# Reading a Minibinder's Interface with a DUF190 Protein

Our starting design was a 92-residue minibinder that laid its first strand along a strand of the target and rested its second helix against a target helix. That target was a DUF190 domain-containing protein from Nitrososphaerota. Every structure and outcome here was computed, and none was measured at the bench.

The target: MQMDCGSFKIKKLKNSLKYYLPRVEGYLEVIKQLSAEFQGMSLIEFDGYFENKIEPAKYVMAEVHLDILDENKIIEQANCIRTQLNQKSLAIQINNELILVDGN

The starting design: NPYGIFLFRVIKQEGEYLIQIDLYRDSEPGYFTAHAMVYLEIGPGEFVLIAEKVVRINKDNAKKELTAFLKKYFSKDTIDRQIDIVLVIMEN

Structure prediction before any mutation:
């Protein structure tokens, strides 16, 4: 062994949480709100194309890893975000489960 | 990590170039360290780092510093959107 790397501790962040935020009016304020609640969030802007469309689907995916995740609280928060962004539906992902939070 | 406490990562690809901006909290309130990286896609899902900059930013200089670095690789609109994200995160 060519080096002594010292002692260490681990912290396992067992849960993953993703918000799929459309880039519509208000989305930057939602990002600000999420950044105040979570630390270490990855924000990935992506565009996609639907068949026969000129404009791509426009999103920011916000991903965070957490030790403790209260699913009901997260879903309630997602509904507030959906309402704030004036969307009929908002997609989030908790671990391997895609959850669509729909309004009326 | 030599830059401080990691806060957020912003990622965007435009054409063959990919931006990654890692934001770290500085010990001085209102200051952050931005580690901006530009990758080139050389094959499907295959990226190599071609440029990077580490800069200490605040609300007053973030746009200037990051735009100056990124304008060589990305459109103004793409740069502006990423900087807008960085700026709202810095407000916390």

Binder residues L7, R9 and I11 made backbone hydrogen bonds along the target from G40 to E45. On the binder's helix, D84, I85, V88 and I89 covered target L28, I31, S35 and L43. At one end of the interface, binder K12, R81 and Q82 converged on target E45.

Each step was compared with the working design, the best one up to that point.

## Step 1: K12R

We began on the binder's first strand, where K12 formed a salt bridge with target E45. The swap to arginine was predicted to improve binding and entered the working design. R12 kept that bridge and added one to target D47. Its broad charged tip probably served both acids well enough to offset the positive target R23 nearby.

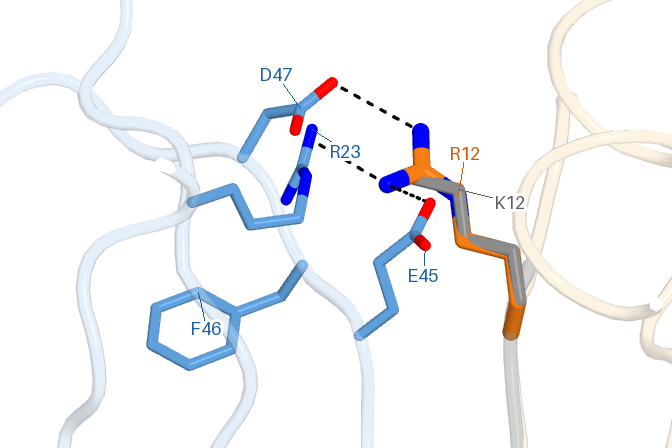
K12R with target R23, E45, F46 and D47, showing the old side chain in gray, the new in orange and the target's residues in blue. Dashes in these pictures mark polar contacts in a single prediction; a bond that most other predictions lack is treated as absent in the text.

## Step 2: D84P

Over on the binder's helix, proline replaced D84, which lay against target L28. This was predicted to impair binding severely. No reliable bound arrangement emerged, perhaps because proline lacks the backbone hydrogen a helix needs.

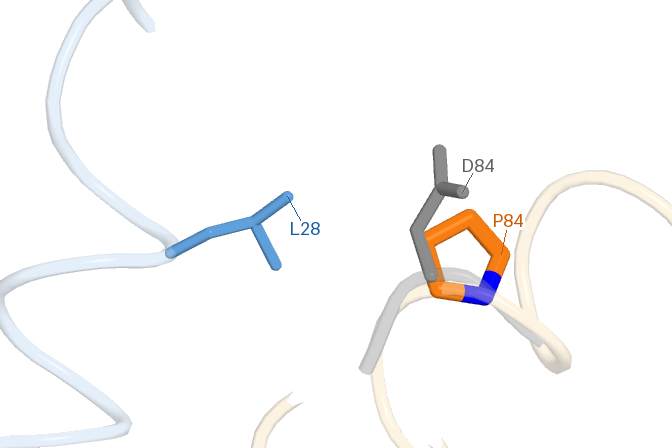
D84P beside target L28.

## Step 3: V10L/Q82N

Binder V10 touched target L43, while binder Q82 hydrogen-bonded to target E45. Lengthening the first and shortening the second was predicted to impair binding. Both kept their partners, but packing against target L28 and K32 loosened. The helix may have shifted, though we could not single out either swap.

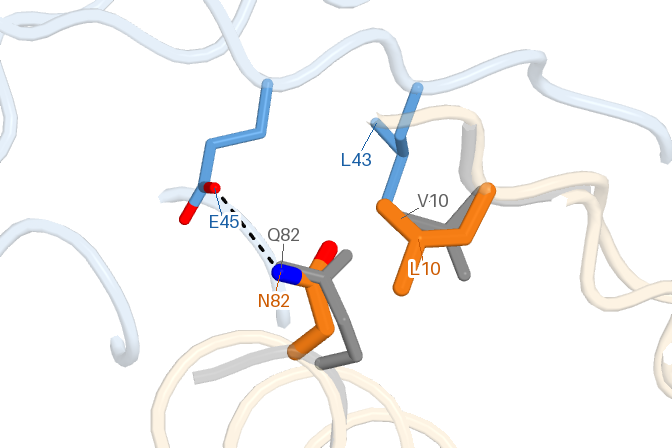
V10L/Q82N with target L43 and E45.

## Step 4: R81I/D84L

Here two charged binder residues became hydrophobic: R81, which bridged to target E45, and D84, beside target L28. The pair was predicted to impair binding greatly, and the binder's placement became uncertain. Losing the salt bridge was one plausible cause, inseparable here from the change at 84.

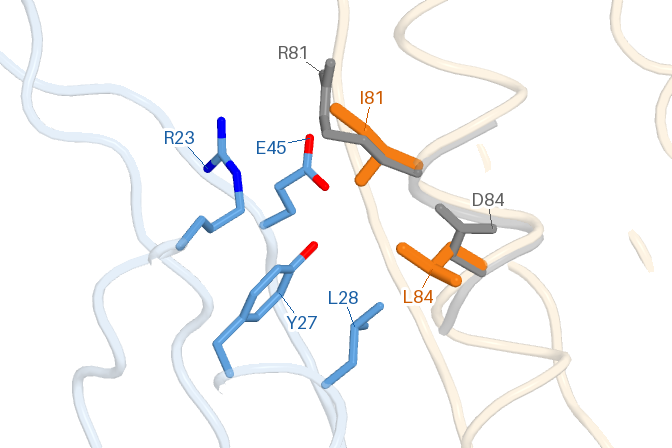
R81I/D84L laid onto the earlier design's pose, with target R23, Y27, L28 and E45.

## Step 5: D84Y

What about an aromatic ring where binder D84 met target L28? Tyrosine was predicted to impair binding sharply. The ring may have been too bulky, but we had no trustworthy complex to inspect.

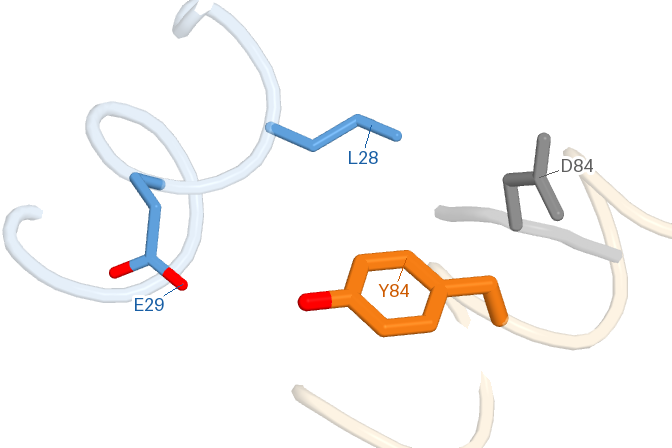
D84Y near target L28 and E29.

## Step 6: D84I

Isoleucine took the same spot opposite target L28. It too was predicted to impair binding by a wide margin. I84 still touched that leucine, while binder E91 stopped packing against target K32, which hardly explained so large a drop. Perhaps this site suited a small polar residue better than a greasy one.

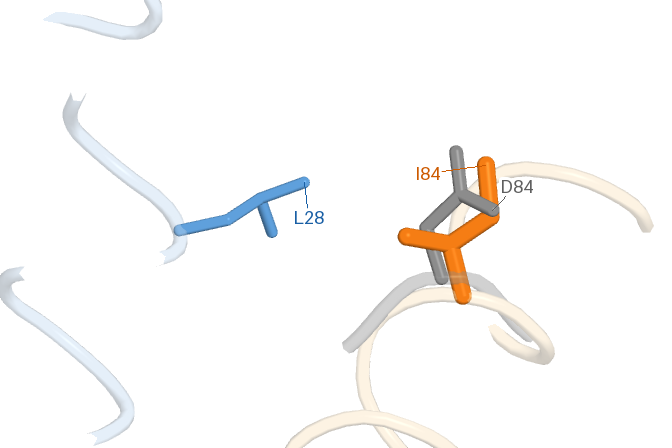
D84I beside target L28.

## Step 7: Q82A

Next, binder Q82, a hydrogen-bond partner of target E45, was trimmed to alanine. This single swap was predicted to impair binding heavily, leaving no dependable placement. Alanine cannot make that side-chain bond, which suggested that the glutamine helped anchor the helix.

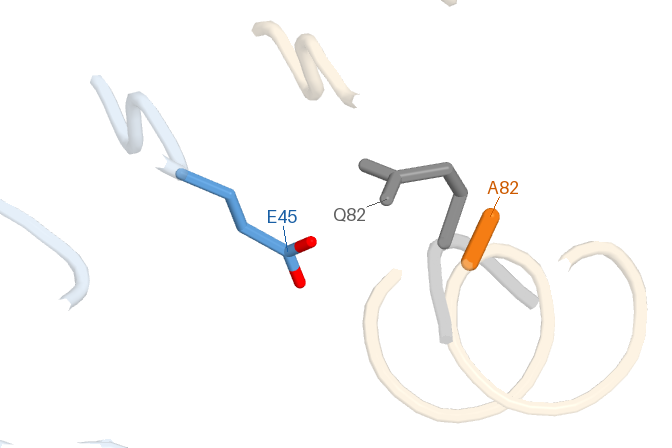
Q82A with target E45.

## Step 8: R12H/N92D

These swaps sat at opposite ends of the interface. Binder R12 paired with target E45 and D47, while binder N92 hydrogen-bonded to target S35 and the K32 backbone. Together they were predicted to impair binding drastically, and the new contacts could not be established. Mostly neutral histidine would weaken the bridges, and aspartate lacks asparagine's hydrogen-bond donor, so either might have contributed.

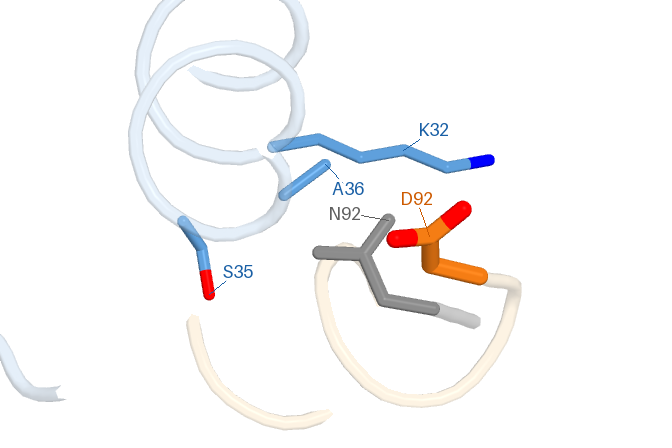
N92D with target K32, S35 and A36.

## Step 9: L7T

Binder L7 made a backbone hydrogen bond with target G40. Threonine, usually comfortable in strands, was predicted to impair binding badly, with no convincing docked structure. A backbone contact did not explain this; the leucine side chain may have supported the binder's own fold.

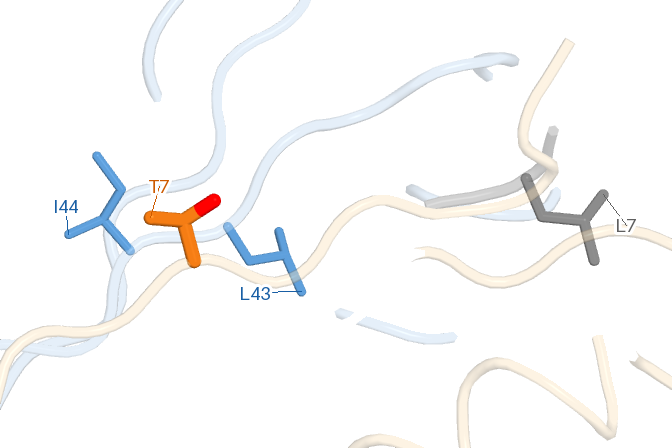
L7T laid onto the earlier design's pose, with target L43 and I44.

## Step 10: D26A/K63R

Neither D26, in a binder loop, nor K63, in its first helix, had a lasting contact with the target. The double swap was predicted to improve binding, and both changes were carried forward. The new residues also stayed off the interface, although binder I89 now touched target S35. Any benefit was presumably indirect, and could have come from either.

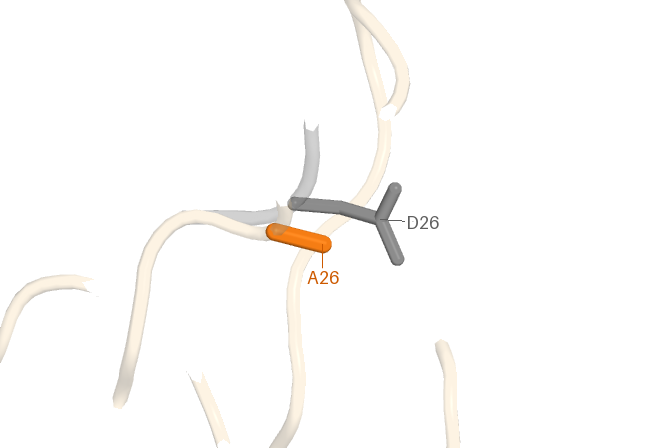
D26A, with no target residue close enough to draw.

## Step 11: F8A

Back on the strand, alanine replaced binder F8, whose ring leaned on target M41 and L43. The swap was predicted to improve binding greatly and joined the working design. A8 only grazed the target, and binder V10 lost touch with target L43. However, binder F6 gained a backbone hydrogen bond to target Q39, and binder I11 and V88 settled against target I44 and L28, respectively. Removing the ring probably let strand and helix seat more closely.

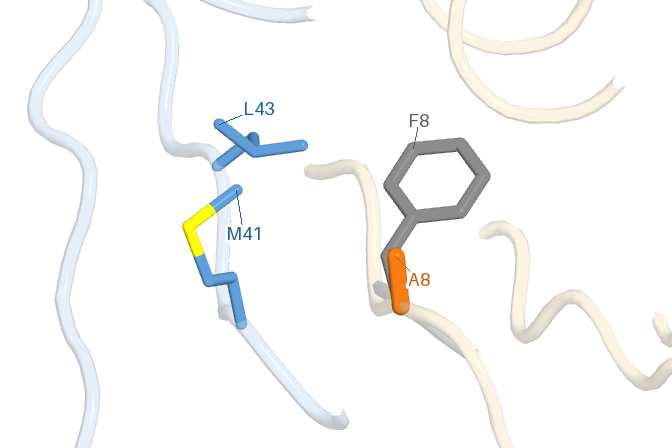
F8A with target M41 and L43.

## Step 12: K64D

This swap reversed the charge of binder K64, a first-helix residue with no regular target partner. Predicted binding was essentially unchanged, so the lysine stayed. D64 found no partner either, which likely explained the indifference.

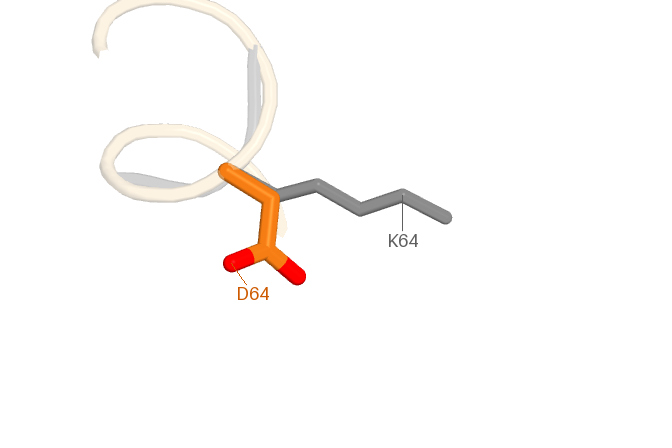
K64D, with no target residue near enough to show.

## Step 13: R81K

Could lysine stand in for binder R81 in its salt bridge with target E45? Despite the conserved charge, it was predicted to impair binding strongly. K81 made no bridge and sat near the positive target residues R23 and K58. Target E45 also lost its bridge to binder R12 and its hydrogen bond to binder Q82. Arginine's reach and shape apparently organized the whole cluster.

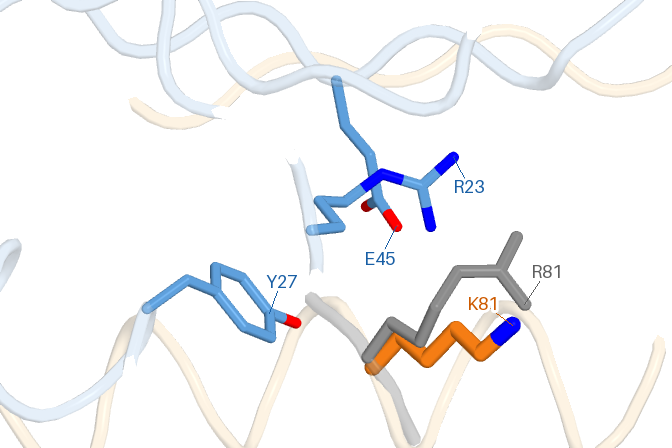
R81K with target R23, Y27 and E45.

## Step 14: F6L/R12L

Leucine replaced both binder F6, which contacted target Q39 and G40, and binder R12, which bridged target E45 and D47. The combination was predicted to impair binding severely. L6 made a backbone bond with target G40, and L12 still touched target E45, but both bridges vanished, as did binder Q82's hydrogen bond. The missing charge was a likely contributor, though this step did not isolate it.

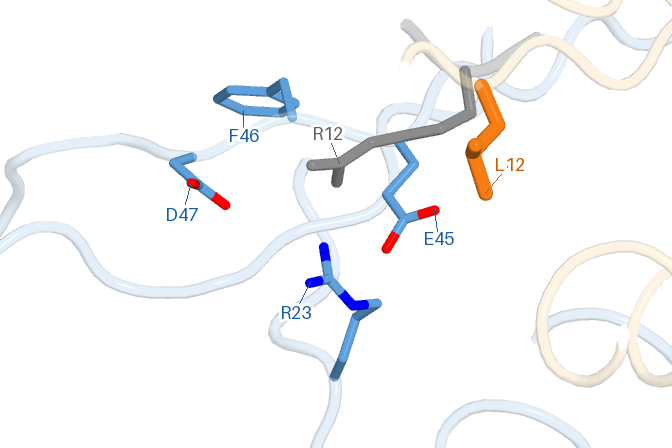
R12L with target R23, E45, F46 and D47.

## Step 15: R12Y

Now binder R12 alone changed, offering tyrosine to the same two target acids. That was predicted to impair binding greatly. Y12 rested against target E45, and binder L7 gained a backbone bond with target M41, but these apparently could not replace two salt bridges.

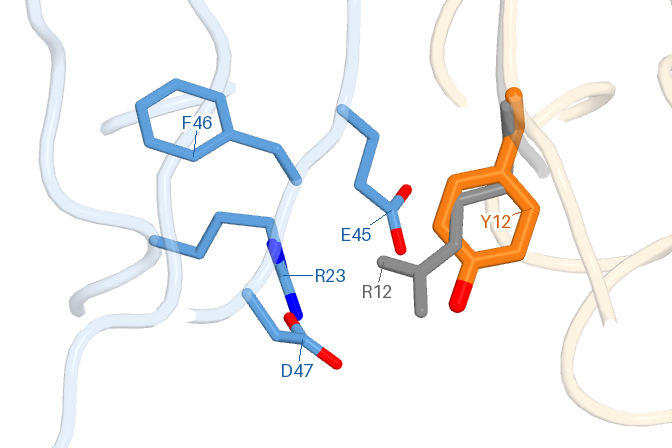
R12Y with target R23, E45, F46 and D47.

## Step 16: A8R

Binder A8, just brushing target G40, M41 and L43, became arginine. The longer side chain was predicted to impair binding sharply. It hydrogen-bonded to target S35, F38 and Q39, yet binder F6 and L7 lost their hold on target Q39 and G40. As with phenylalanine, bulk here seemed to buy local contacts at the expense of the strand's fit.

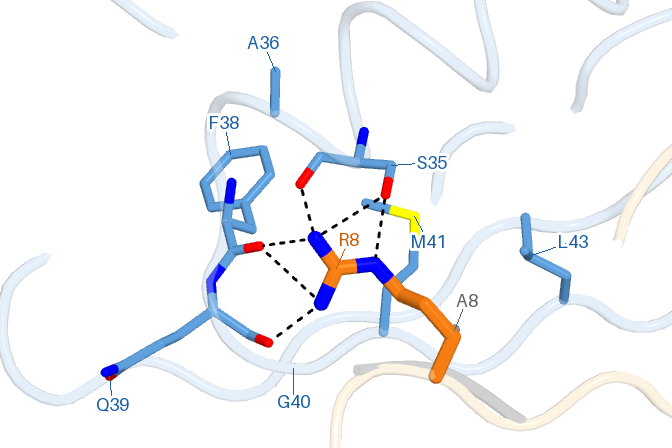
A8R among target S35, A36, F38, Q39, G40, M41 and L43.

## Step 17: I5Q/R12E

Binder I5, which scarcely reached target Q39, became glutamine, and binder R12, partner to target E45 and D47, became glutamate. These swaps were predicted to impair binding heavily. Q5 remained marginal, while E12 set a negative charge beside target E45. Repulsion in place of two bridges seemed the likelier cause, although neither swap was tried alone.

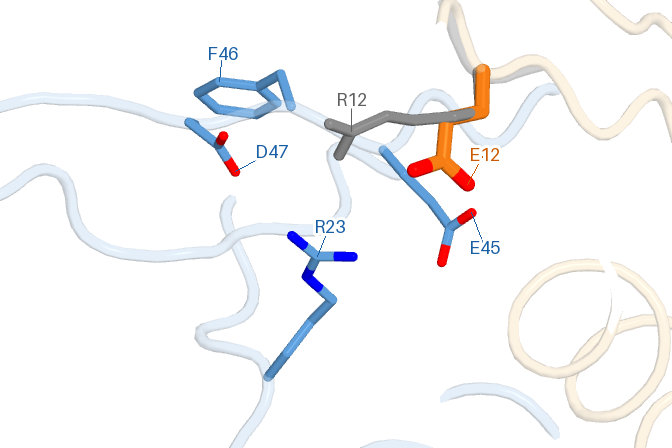
R12E with target R23, E45, F46 and D47.

## Step 18: D84G/V88M

On the binder's helix, D84 touched target L28, and V88 touched target L28 and K32. Putting in glycine and methionine was predicted to impair binding. M88 kept both contacts and added target E29, while G84 nearly lost contact with target L28. Glycine may also have loosened the helix, but the two effects could not be separated.

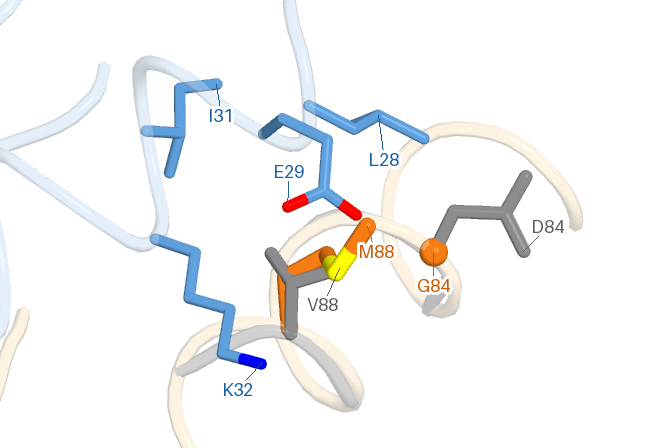
D84G/V88M with target L28, E29, I31 and K32.

## What this target wants from a binder

The best design of the series carried F8A/K12R/D26A/K63R and was predicted to bind far better than the start, with a confidently modelled interface.

Its sequence: NPYGIFLARVIRQEGEYLIQIDLYRASEPGYFTAHAMVYLEIGPGEFVLIAEKVVRINKDNARKELTAFLKKYFSKDTIDRQIDIVLVIMEN

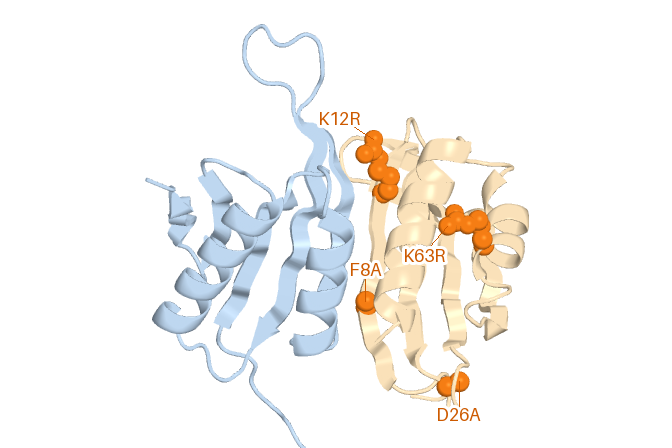
The whole final complex, with the target pale blue, the binder pale orange and side chains that differ from the start as orange spheres.

So what should we take away? The predictions favored a binder strand paired backbone to backbone with target G40 through E45, using positions 7, 9 and 11. They preferred leucine to threonine at 7, and a small alanine at 8, even though larger residues there touched more of the target.

Around target E45, they favored binder R12, R81 and Q82, with R12 also reaching target D47. Along the binder's helix, the best model kept hydrophobic I85, V88 and I89 over target L28, I31 and L43. These were flanked by binder D84 on one side and, on the other, binder E91 and N92, which made polar contacts with target K32 and S35.

The predictions argued against bulk at binder position 8, neutral or acidic residues at 12, lysine at 81, alanine at 82, and proline or large hydrophobic residues at 84.